# Minibinder mutations against a Methylobacterium tardum thioesterase-family protein

The target is a phospholipase/carboxylesterase/thioesterase domain-containing protein from Methylobacterium tardum, and the sequence used may cover only one domain of it. The site combines several loops with neighboring helices and presents a mix of nonpolar, polar and charged residues.

Target sequence: MHGTRRLGLGAGRDGLMHVPAAVAPDTPAPLLIMLHGAGASASNVMPLVTDAADTHAVLVAAPDARGSTWDIIQHGYGPDVGFLDRMLDRIFDAYAIDPARIAIAGFSDGASYALSLGLGNGALFSDILALSPGFAAPSRTEERPRIFIAHGREDPVLPFARCGDRIAAALIQSGYDVAYRPFSGGHIVPAEIVAMAFARFMS

The binder is a 77-residue minibinder, and each mutant is built on the running best.

Starting design: MSRVSFDFDLEEFEERYGREGDPMQRLSALAEYLNEKAREEGDEERRAYLRARFQAVFEKLIRLFQDNNDGEFFIRI

This is the structural model for those sequences.
């Protein structure tokens, strides 16, 4: 079944799954997890990526956070990781996934969480796509996932110099393969930046 | 623009969650409180005000989180 629908993992805090029309059921497809910002939900972030997902035939799963922020700030790793595990189990049972093309991505608070989980789970995630991240706090590092970072230079919410620019510099200095795309703008997700991120993920 | 409504909400928050404790935990609880109040709010102007307060608390949380970790990028060997 193609299109966007609920994940079906819970009545309240659930999430969305997007299946591009070009995805064939018997052909392994790339998967991207898309994490929303603080105070938001899957419905806020899915529209930012569906055009690019359709272009590249990428399955997108956008879970809802268990609280108003992802759990690294409030509780450490726990409830959100548990829900992500349940979501991934459901997806791996329902779809043929290309194990060499699994990305974790996010915007704002979700970008920080994507970096934090992705860096610690590089055996699972081939790529991390961080759009306007505020921090990266992995509990461990594993393998060397490829990283895409974008951040608006005029971001009034997560200041460029202390956040995305600093994170990108630190990851480059640590030897990661980072595609860094600062842009003119605030705390937003430009369509062309998303297109660049997906092109890199699929390259 | 009056700040009286927010002051009242802060007093309610402090009655419910206390006035002391770990700053990260308190700011996190405040962020949750403000997000819930914003979602419950039917008036557009007051909802926008509550969302702005949530964002300010979130910014402070991120700054405190960064400061507590010396602003260093936590890539553990």
């Amino acid at each position: 079944m193609h299109g966007t629908r609920r994940l079906g993992l819970g009545a309240g805090r659930d999430g969305l799954m997007h299946v591009p029309a070009a995805v064939a059921p018997d052909t392994p497809a790339p998967l991207l997890i898309m994490l929303h910002g603080a105070g938001a939900s899957a419905s806020n972030v899915m529209p930012l990526v569906t055009d690019a997902a359709d272009t590249h035939a990428v399955l997108v799963a956008a879970p809802d956070a268990r609280g108003s922020t992802w759990d690294i700030i409030q509780h450490g790793y726990g409830p959100d990781v548990g829900f992500l595990d349940r979501m991934l189990d459901r997806i791996f049972d329902a779809y043929a996934i290309d194990p060499a093309r699994i990305a974790i991505a996010g915007f704002s608070d979700g970008a920080s969480y994507a970096l934090s989980l992705g860096l610690g789970n590089g055996a699972l995630f081939s790529d991390i796509l961080a759009l306007s991240p505020g921090f990266a706090a992995p509990s461990r590092t594993e393998e060397r996932p490829r990283i895409f970072i974008a951040h608006g230079r005029e971001d009034p919410v997560l200041p460029f110099a202390r956040c995305g620019d600093r994170i990108a510099a630190a990851l480059i200095q640590s030897g990661y393969d980072v595609a860094y795309r600062p842009f003119s703008g605030g705390h937003i997700v430009p369509a062309e930046i998303v297109a660049m991120a997906f092109a890199r993920f699929m390259s | 623009m009056s700040r009286v409504s927010f002051d009242f909400d802060l007093e309610e928050f402090e009655e419910r969650y206390g006035r002391e404790g770990d700053p990260m935990q308190r700011l996190s609880a405040l962020a949750e409180y403000l997000n819930e109040k914003a979602r419950e709010e039917g008036d557009e102007e007051r909802r926008a005000y509550l969302r702005a307060r949530f964002q300010a608390v979130f910014e402070k949380l991120i700054r405190l989180f960064q400061d507590n970790n010396d602003g260093e990028f936590f890539i553990r060997i």

All structures and mutation effects described here are inferred from computation, and none is measured.

## Glu32 to Arg and Phe73 to Met

The first mutant reverses a charge in the binder's second helix, Glu32 to Arg, and replaces a ring in its third, Phe73 to Met. The starting design has no reliable placement on the target, so neither old residue has a known partner. Relative to the running best, the pair makes the predicted interaction weaker. The mutant has no reliable placement either, leaving no contacts to explain the loss.

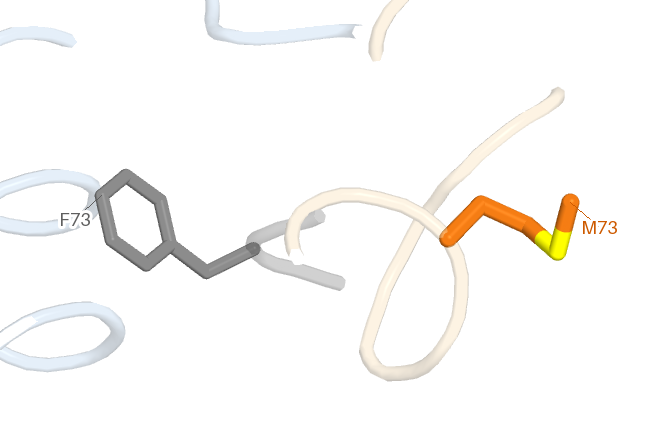
Phe73 to Met, with the old binder laid onto the new pose, the old side chain gray and the new one orange; target residues, blue in these close-ups, are too distant to be drawn. In every panel, a dashed line is a polar contact in that particular model; a bond that most other predictions lack is treated as absent in the text.

## Gln55 to Asn and Arg63 to Pro

Gln55 to Asn shortens an amide and Arg63 to Pro removes a charge, both at third-helix positions with no established contacts. Following these mutations, the binder is predicted to bind more weakly. Its position remains uncertain. Proline lacks the backbone NH that a helix needs and is a plausible cause, though it is not tested alone.

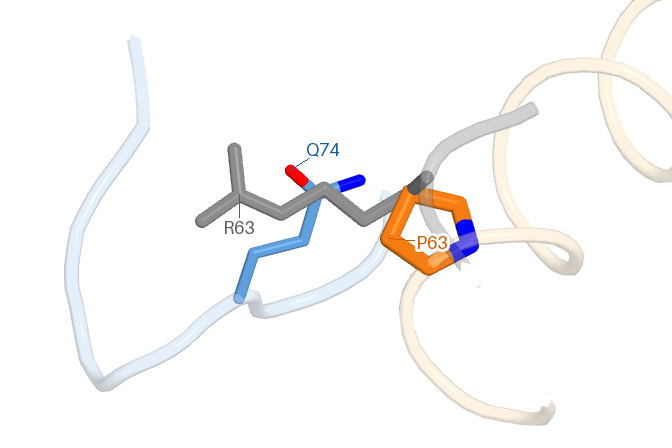
Arg63 to Pro near the target's Gln74, with the old binder laid onto the new pose.

## Phe58 to Tyr and Phe74 to Tyr

Phe58 to Tyr and Phe74 to Tyr each add a hydroxyl to a third-helix ring that has no defined partner. Incorporating both is expected to boost affinity greatly, and this mutant becomes the running best.

The binder now has a credible pose. Its Tyr58 lies against the target's Ala38, Thr69 and Asp109 and hydrogen bonds to Asp109, while its Tyr74 forms a backbone-to-backbone hydrogen bond with the target's Ala136. Tyrosine seems well suited to position 58, offering a ring for packing and a donor for the carboxylate, but this mutant cannot divide the credit.

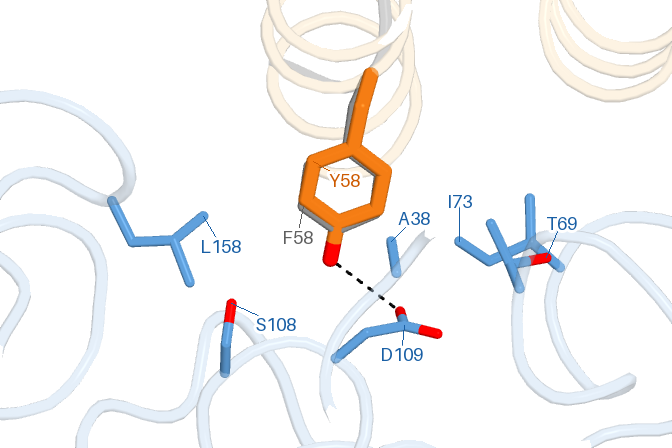
Phe58 to Tyr among the target's Ala38, Thr69, Ile73, Ser108, Asp109 and Leu158.

## Leu61 to Phe and Gln66 to Ala

Leu61 to Phe enlarges a side chain resting on the target's Ile73, and Gln66 to Ala removes an amide that hydrogen bonds to the backbone of the target's Gly134. For this variant, predicted binding deteriorates sharply. The pose is no longer dependable. Crowding at position 61, the missing hydrogen bond or both could be responsible.

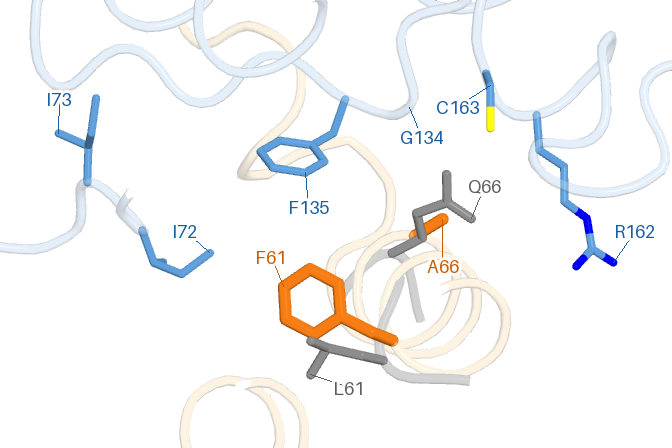
Leu61 to Phe and Gln66 to Ala, with the target's Ile72, Ile73, Gly134, Phe135, Arg162 and Cys163.

## Gln66 to Phe

Gln66 to Phe, on its own, puts a ring in place of the amide that reaches the target's Gly134. For this mutation, predicted binding is lower. Phe66 leans on the target's Arg166, and the binder's Asn35 gains a hydrogen bond to the target's Ser68. These contacts apparently do not repay the loss of a polar partner for the target's backbone.

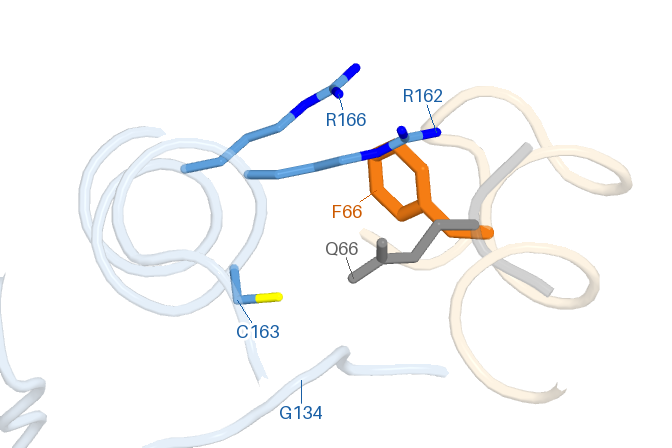
Gln66 to Phe beside the target's Gly134, Arg162, Cys163 and Arg166.

## Asn35 to Asp

Asn35 to Asp adds a negative charge, with little change of shape, to a second-helix residue touching the target's Ser68. Relative to the running best, it makes the modelled interaction stronger, and it is carried forward.

Asp35 keeps that contact and forms a salt bridge with the target's Arg13, the likely source of the gain. Nearby, the binder's Glu32 now meets the target's Ser68, and its Arg39 hydrogen bonds to the backbone of the target's Ala40. The binder's Ile77 loses contact with the target's Ser174.

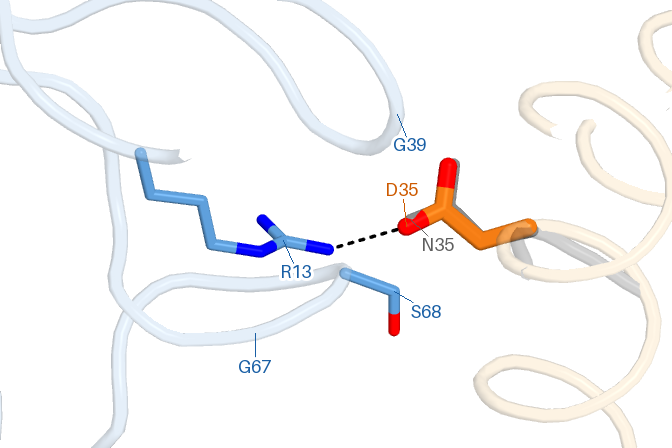
Asn35 to Asp with the target's Arg13, Gly39, Gly67 and Ser68.

## Leu61 to Pro and Arg63 to Thr

Leu61 to Pro and Arg63 to Thr alter third-helix residues that only graze the target, at Ile73 and Arg162 respectively. Following these mutations, the binder is expected to bind much more weakly. It cannot be placed with any certainty. Since so little direct contact is at stake, the likelier cause is distortion of the helix that carries the binder's Tyr58 and Gln66.

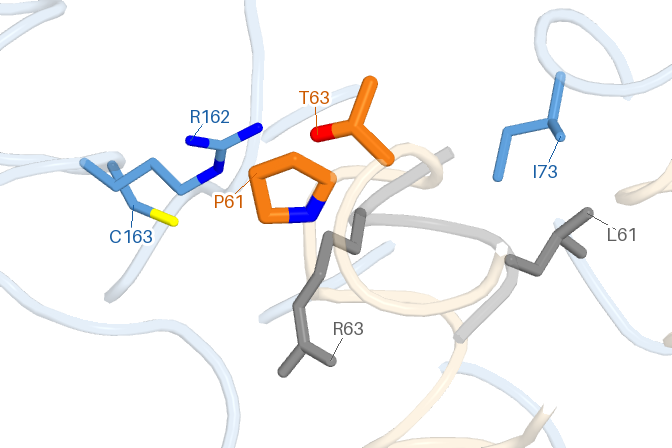
Leu61 to Pro and Arg63 to Thr near the target's Ile73, Arg162 and Cys163, with the variant laid onto the earlier design's pose.

## Arg76 to Asn

Arg76 to Asn shortens and neutralizes a residue near the binder's C terminus that brushes the target's Pro138. Incorporating it is not expected to alter affinity appreciably, and the running best stands. Asn76 finds no consistent partner, which suggests that the old contact contributes little in this design.

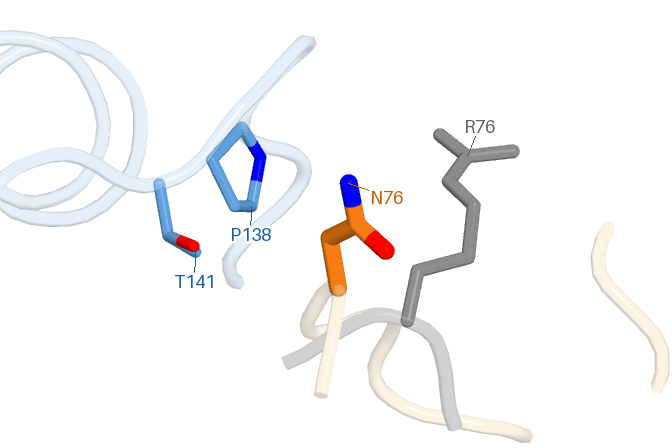
Arg76 to Asn near the target's Pro138 and Thr141.

## Ser28 to Thr and Ala31 to Val

Ser28 to Thr and Ala31 to Val add a little bulk to the second helix, where Ser28 sits against the target's Gln74 and Ala31 just reaches the target's Ser68. For this variant, predicted binding persists essentially unchanged, so neither mutation is kept.

Thr28 retains the same partner, Val31 skims the target's Ser68 and Thr69, and the binder's Asp35 adds a hydrogen bond to that serine. This edge seems to accept extra methyl groups without rewarding them.

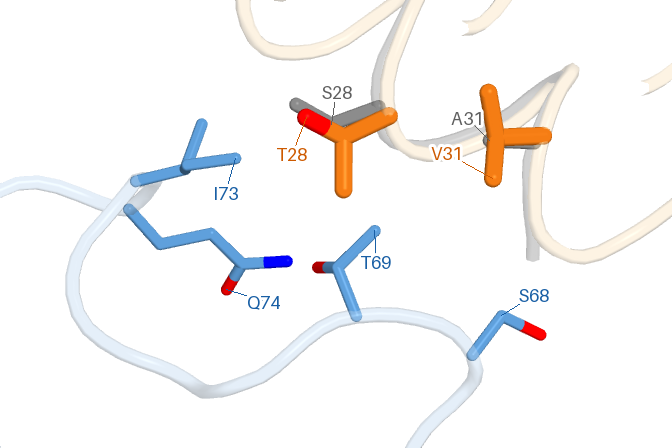
Ser28 to Thr and Ala31 to Val facing the target's Ser68, Thr69, Ile73 and Gln74.

## Arg39 to Glu and Phe65 to Tyr

Arg39 to Glu reverses the charge of a binder residue that hydrogen bonds to the backbone of the target's Ala40 and sits near the like-charged target Arg13. Phe65 to Tyr adds a hydroxyl to a ring nestled against the target's Ile73, Phe135 and Ala137. For this pair, predicted binding is much lower.

Glu39 makes no lasting contact, despite the apparent charge match, and the binder's Asp35 loses its salt bridge. Tyr65 keeps the target's Ile73 and Phe135 but loses Ala137, while the binder's Arg63 settles against the target's Arg162. The cost may come from the broken polar network, from a hydroxyl in nonpolar surroundings, or from both.

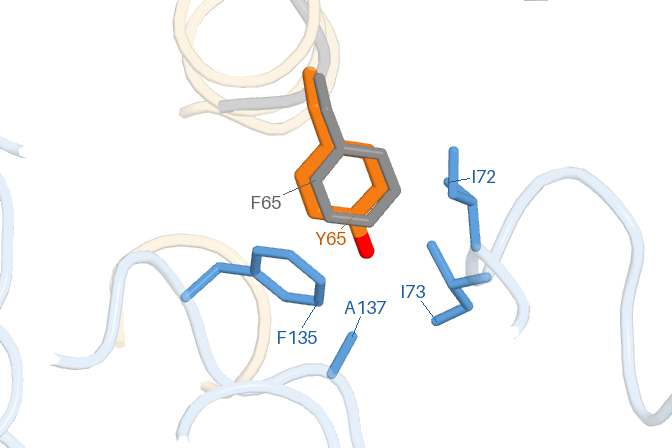
Phe65 to Tyr against the target's Ile72, Ile73, Phe135 and Ala137.

## Glu59 to Tyr and Phe65 to Leu

Glu59 to Tyr enlarges a residue lying on the target's Val157, and Phe65 to Leu shrinks the one spanning the target's Ile73, Phe135 and Ala137. Relative to the running best, they make the computed interaction weaker.

Tyr59 reaches the target's Pro159 as well as Val157, but Leu65 retains only the target's Phe135. Both replacements for Phe65 lose contacts, suggesting that a plain aromatic ring fits this patch best, although neither is tested alone.

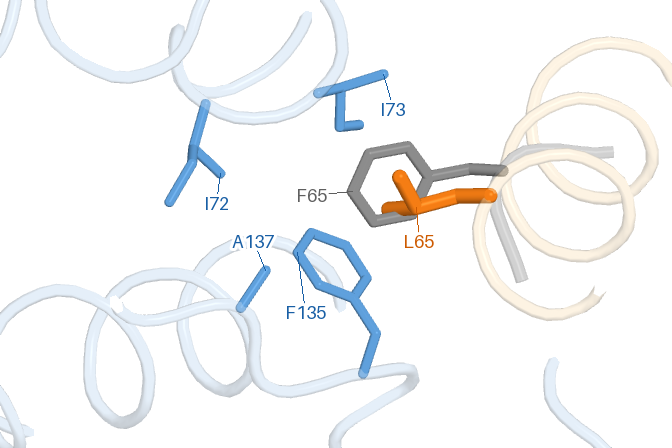
Phe65 to Leu against the target's Ile72, Ile73, Phe135 and Ala137.

## Glu59 to Ile and Leu61 to Ile

Glu59 to Ile removes the charge beside the target's Val157, and Leu61 to Ile moves the branch of a side chain in faint contact with the target's Ile73. Following these mutations, the binder is predicted to bind about as strongly as before, and the running best is retained.

Ile59 still rests on the target's Val157, and Ile61 has no regular partner. Unless the effects cancel, neither the charge at 59 nor the direct contact at 61 seems important.

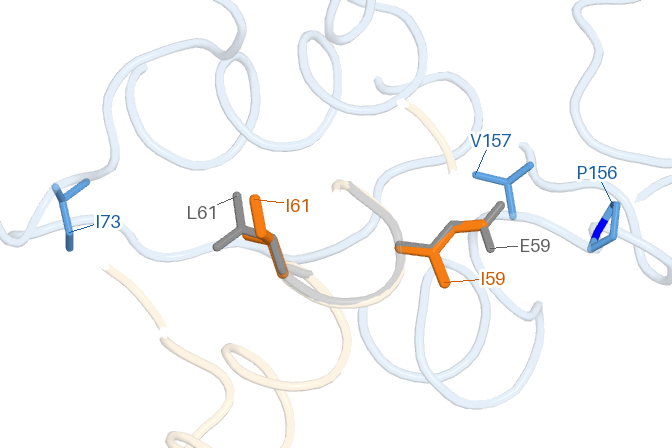
Glu59 to Ile and Leu61 to Ile near the target's Ile73, Pro156 and Val157.

## Tyr58 to Phe and Leu61 to Val

Tyr58 to Phe removes the hydroxyl from the ring that meets the target's Ala38 and Thr69 and hydrogen bonds to its Asp109. Leu61 to Val trims the light contact with the target's Ile73. Incorporating both is expected to reduce affinity severely.

The binder again lacks a trustworthy pose, as in every design with Phe58. That points to the hydrogen bond, though valine may also support the helix less well than the larger leucine or isoleucine.

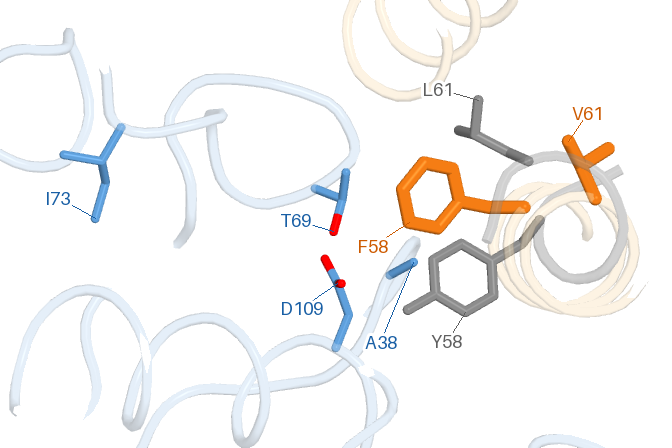
Tyr58 to Phe and Leu61 to Val with the target's Ala38, Thr69, Ile73 and Asp109.

## Gln66 to Met and Tyr74 to Leu

Gln66 to Met replaces the amide that now hydrogen bonds to both the target's Gly134 backbone and its Arg162. Tyr74 to Leu replaces a residue in marginal contact with the target's Ala136. For this variant, modelled binding deteriorates.

Met66 touches the target's Cys163, Leu74 meets the target's Ala136 and Ile167, and the binder's Arg39 moves against the target's Arg13. Both hydrogen bonds from position 66 are gone. Alanine, phenylalanine and methionine there all accompany losses, so the amide probably matters more than bulk.

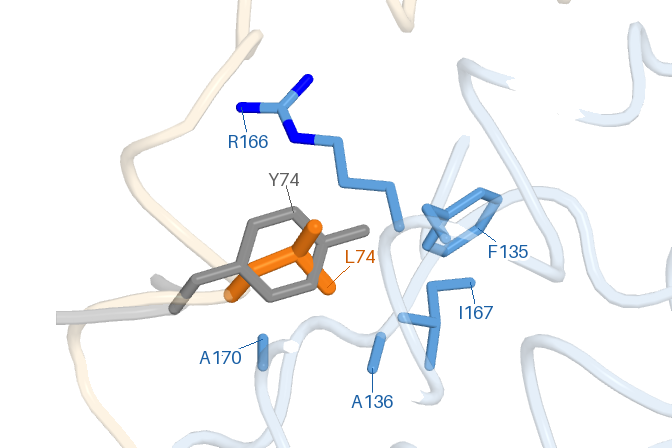
Tyr74 to Leu near the target's Phe135, Ala136, Arg166, Ile167 and Ala170.

## Ile62 to Val and Phe73 to Met

Ile62 to Val trims a side chain set against the target's Phe135 and Leu158. Phe73 to Met swaps a ring that skims the target's Ala136 and Pro138 for a flexible chain. For this pair, predicted binding is higher, and both join the running best.

Val62 contacts the target's Ile73 and Leu158, Met73 lightly meets the target's Ala170, and the binder's Tyr74 gains the target's Phe135. Slimmer side chains may let the helix seat better. Met73 also appears in the first, weaker mutant, so any benefit from it may depend on context.

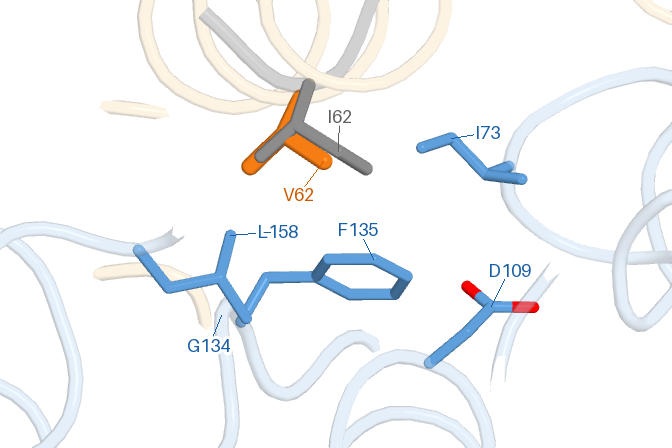
Ile62 to Val among the target's Ile73, Asp109, Gly134, Phe135 and Leu158.

## Asp35 to Trp and Arg63 to Met

Asp35 to Trp replaces the residue that touches the target's Ser68 and forms a salt bridge with its Arg13. Arg63 to Met neutralizes one at the fringe of the target's Arg162. Relative to the running best, the pair leaves the predicted interaction neither stronger nor weaker, and it is not kept.

Trp35 spreads across the target's Arg13, Gly39, Gly67 and Ser68. Met63 lies against the target's Arg162 and hydrogen bonds to it through its own backbone. The binder's Val62 and Gln66 gain contacts, while its Glu32 and Arg39 lose some. Added packing appears to offset the lost polar interactions.

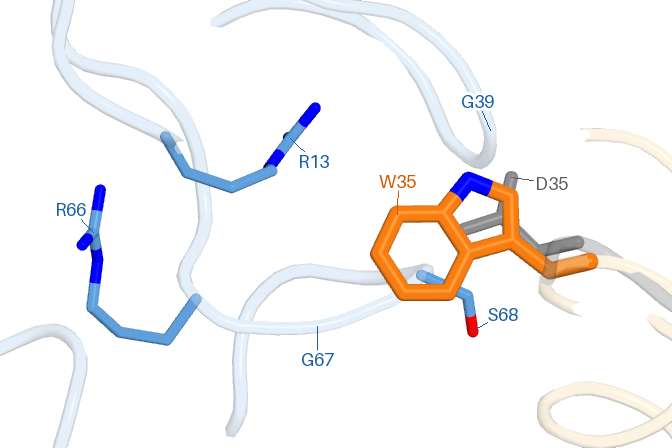
Asp35 to Trp beside the target's Arg13, Gly39, Arg66, Gly67 and Ser68.

## Tyr74 to Phe and Ile75 to Ser

Tyr74 to Phe restores the original ring at a position now touching the target's Phe135, Ala136 and Arg166, with a hydrogen bond to the arginine. Ile75 to Ser shrinks a residue that contacts the target's Ala136 and Leu171 and shares a backbone hydrogen bond with that alanine. Following these mutations, the binder is predicted to bind more strongly, and both are kept.

Phe74 lies against the target's Arg166, Ile167 and Ala170, while Ser75 has no stable partner. The binder's Met73 gains the target's Ala136 and Ala137, and its Asp70 reaches the target's Arg166. The end of the helix seems to repack more favorably, though neither mutation can be credited alone. The result also suggests that Tyr58 drove the earlier gain from the two tyrosines.

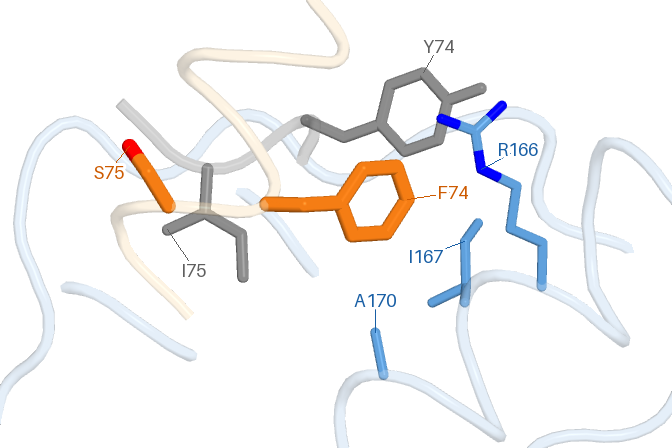
Tyr74 to Phe and Ile75 to Ser near the target's Arg166, Ile167 and Ala170, with the old binder laid onto the new pose.

## The final design and what the target wants

That last mutant is the best overall, with a confidently modelled interface and far better predicted binding than the start. It carries Asn35 to Asp, Phe58 to Tyr, Ile62 to Val, Phe73 to Met and Ile75 to Ser.

Final design: MSRVSFDFDLEEFEERYGREGDPMQRLSALAEYLDEKAREEGDEERRAYLRARFQAVYEKLVRLFQDNNDGEMFSRI

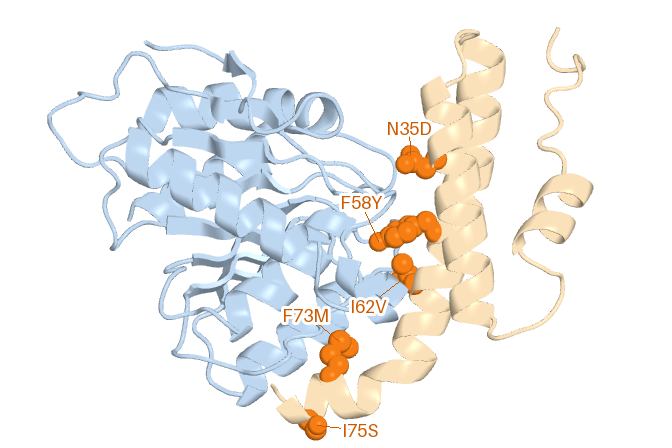
The whole final complex, with the target pale blue, the binder pale orange and the side chains that differ from the start as orange spheres.

The predictions favor an intact third helix with two polar anchors: tyrosine at binder position 58 for the target's Asp109, and glutamine at 66 for the target's Gly134 backbone and Arg162. Between them, they favor valine at 62 against the target's Ile73 and Leu158, and phenylalanine at 65 against the target's Ile72, Ile73, Phe135 and Ala137. Further along, the preferred combination is nonpolar Met73 and Phe74 followed by a small Ser75.

Acidic binder residues suit the target's arginines in the model. Asp35 pairs with the target's Arg13, although tryptophan does about as well alongside Met63. The binder's Asp67 and Asp70, neither of them varied, pair with the target's Arg162 and Arg166. Binder positions 28, 31, 59 and 76 look more tolerant.

The predictions argue against proline in the third helix, removing the hydroxyl at 58 and placing nonpolar residues at 66. On evidence from paired mutations only, they also discourage reversing the charge at 39, replacing Phe65, and straying from leucine or isoleucine at 61.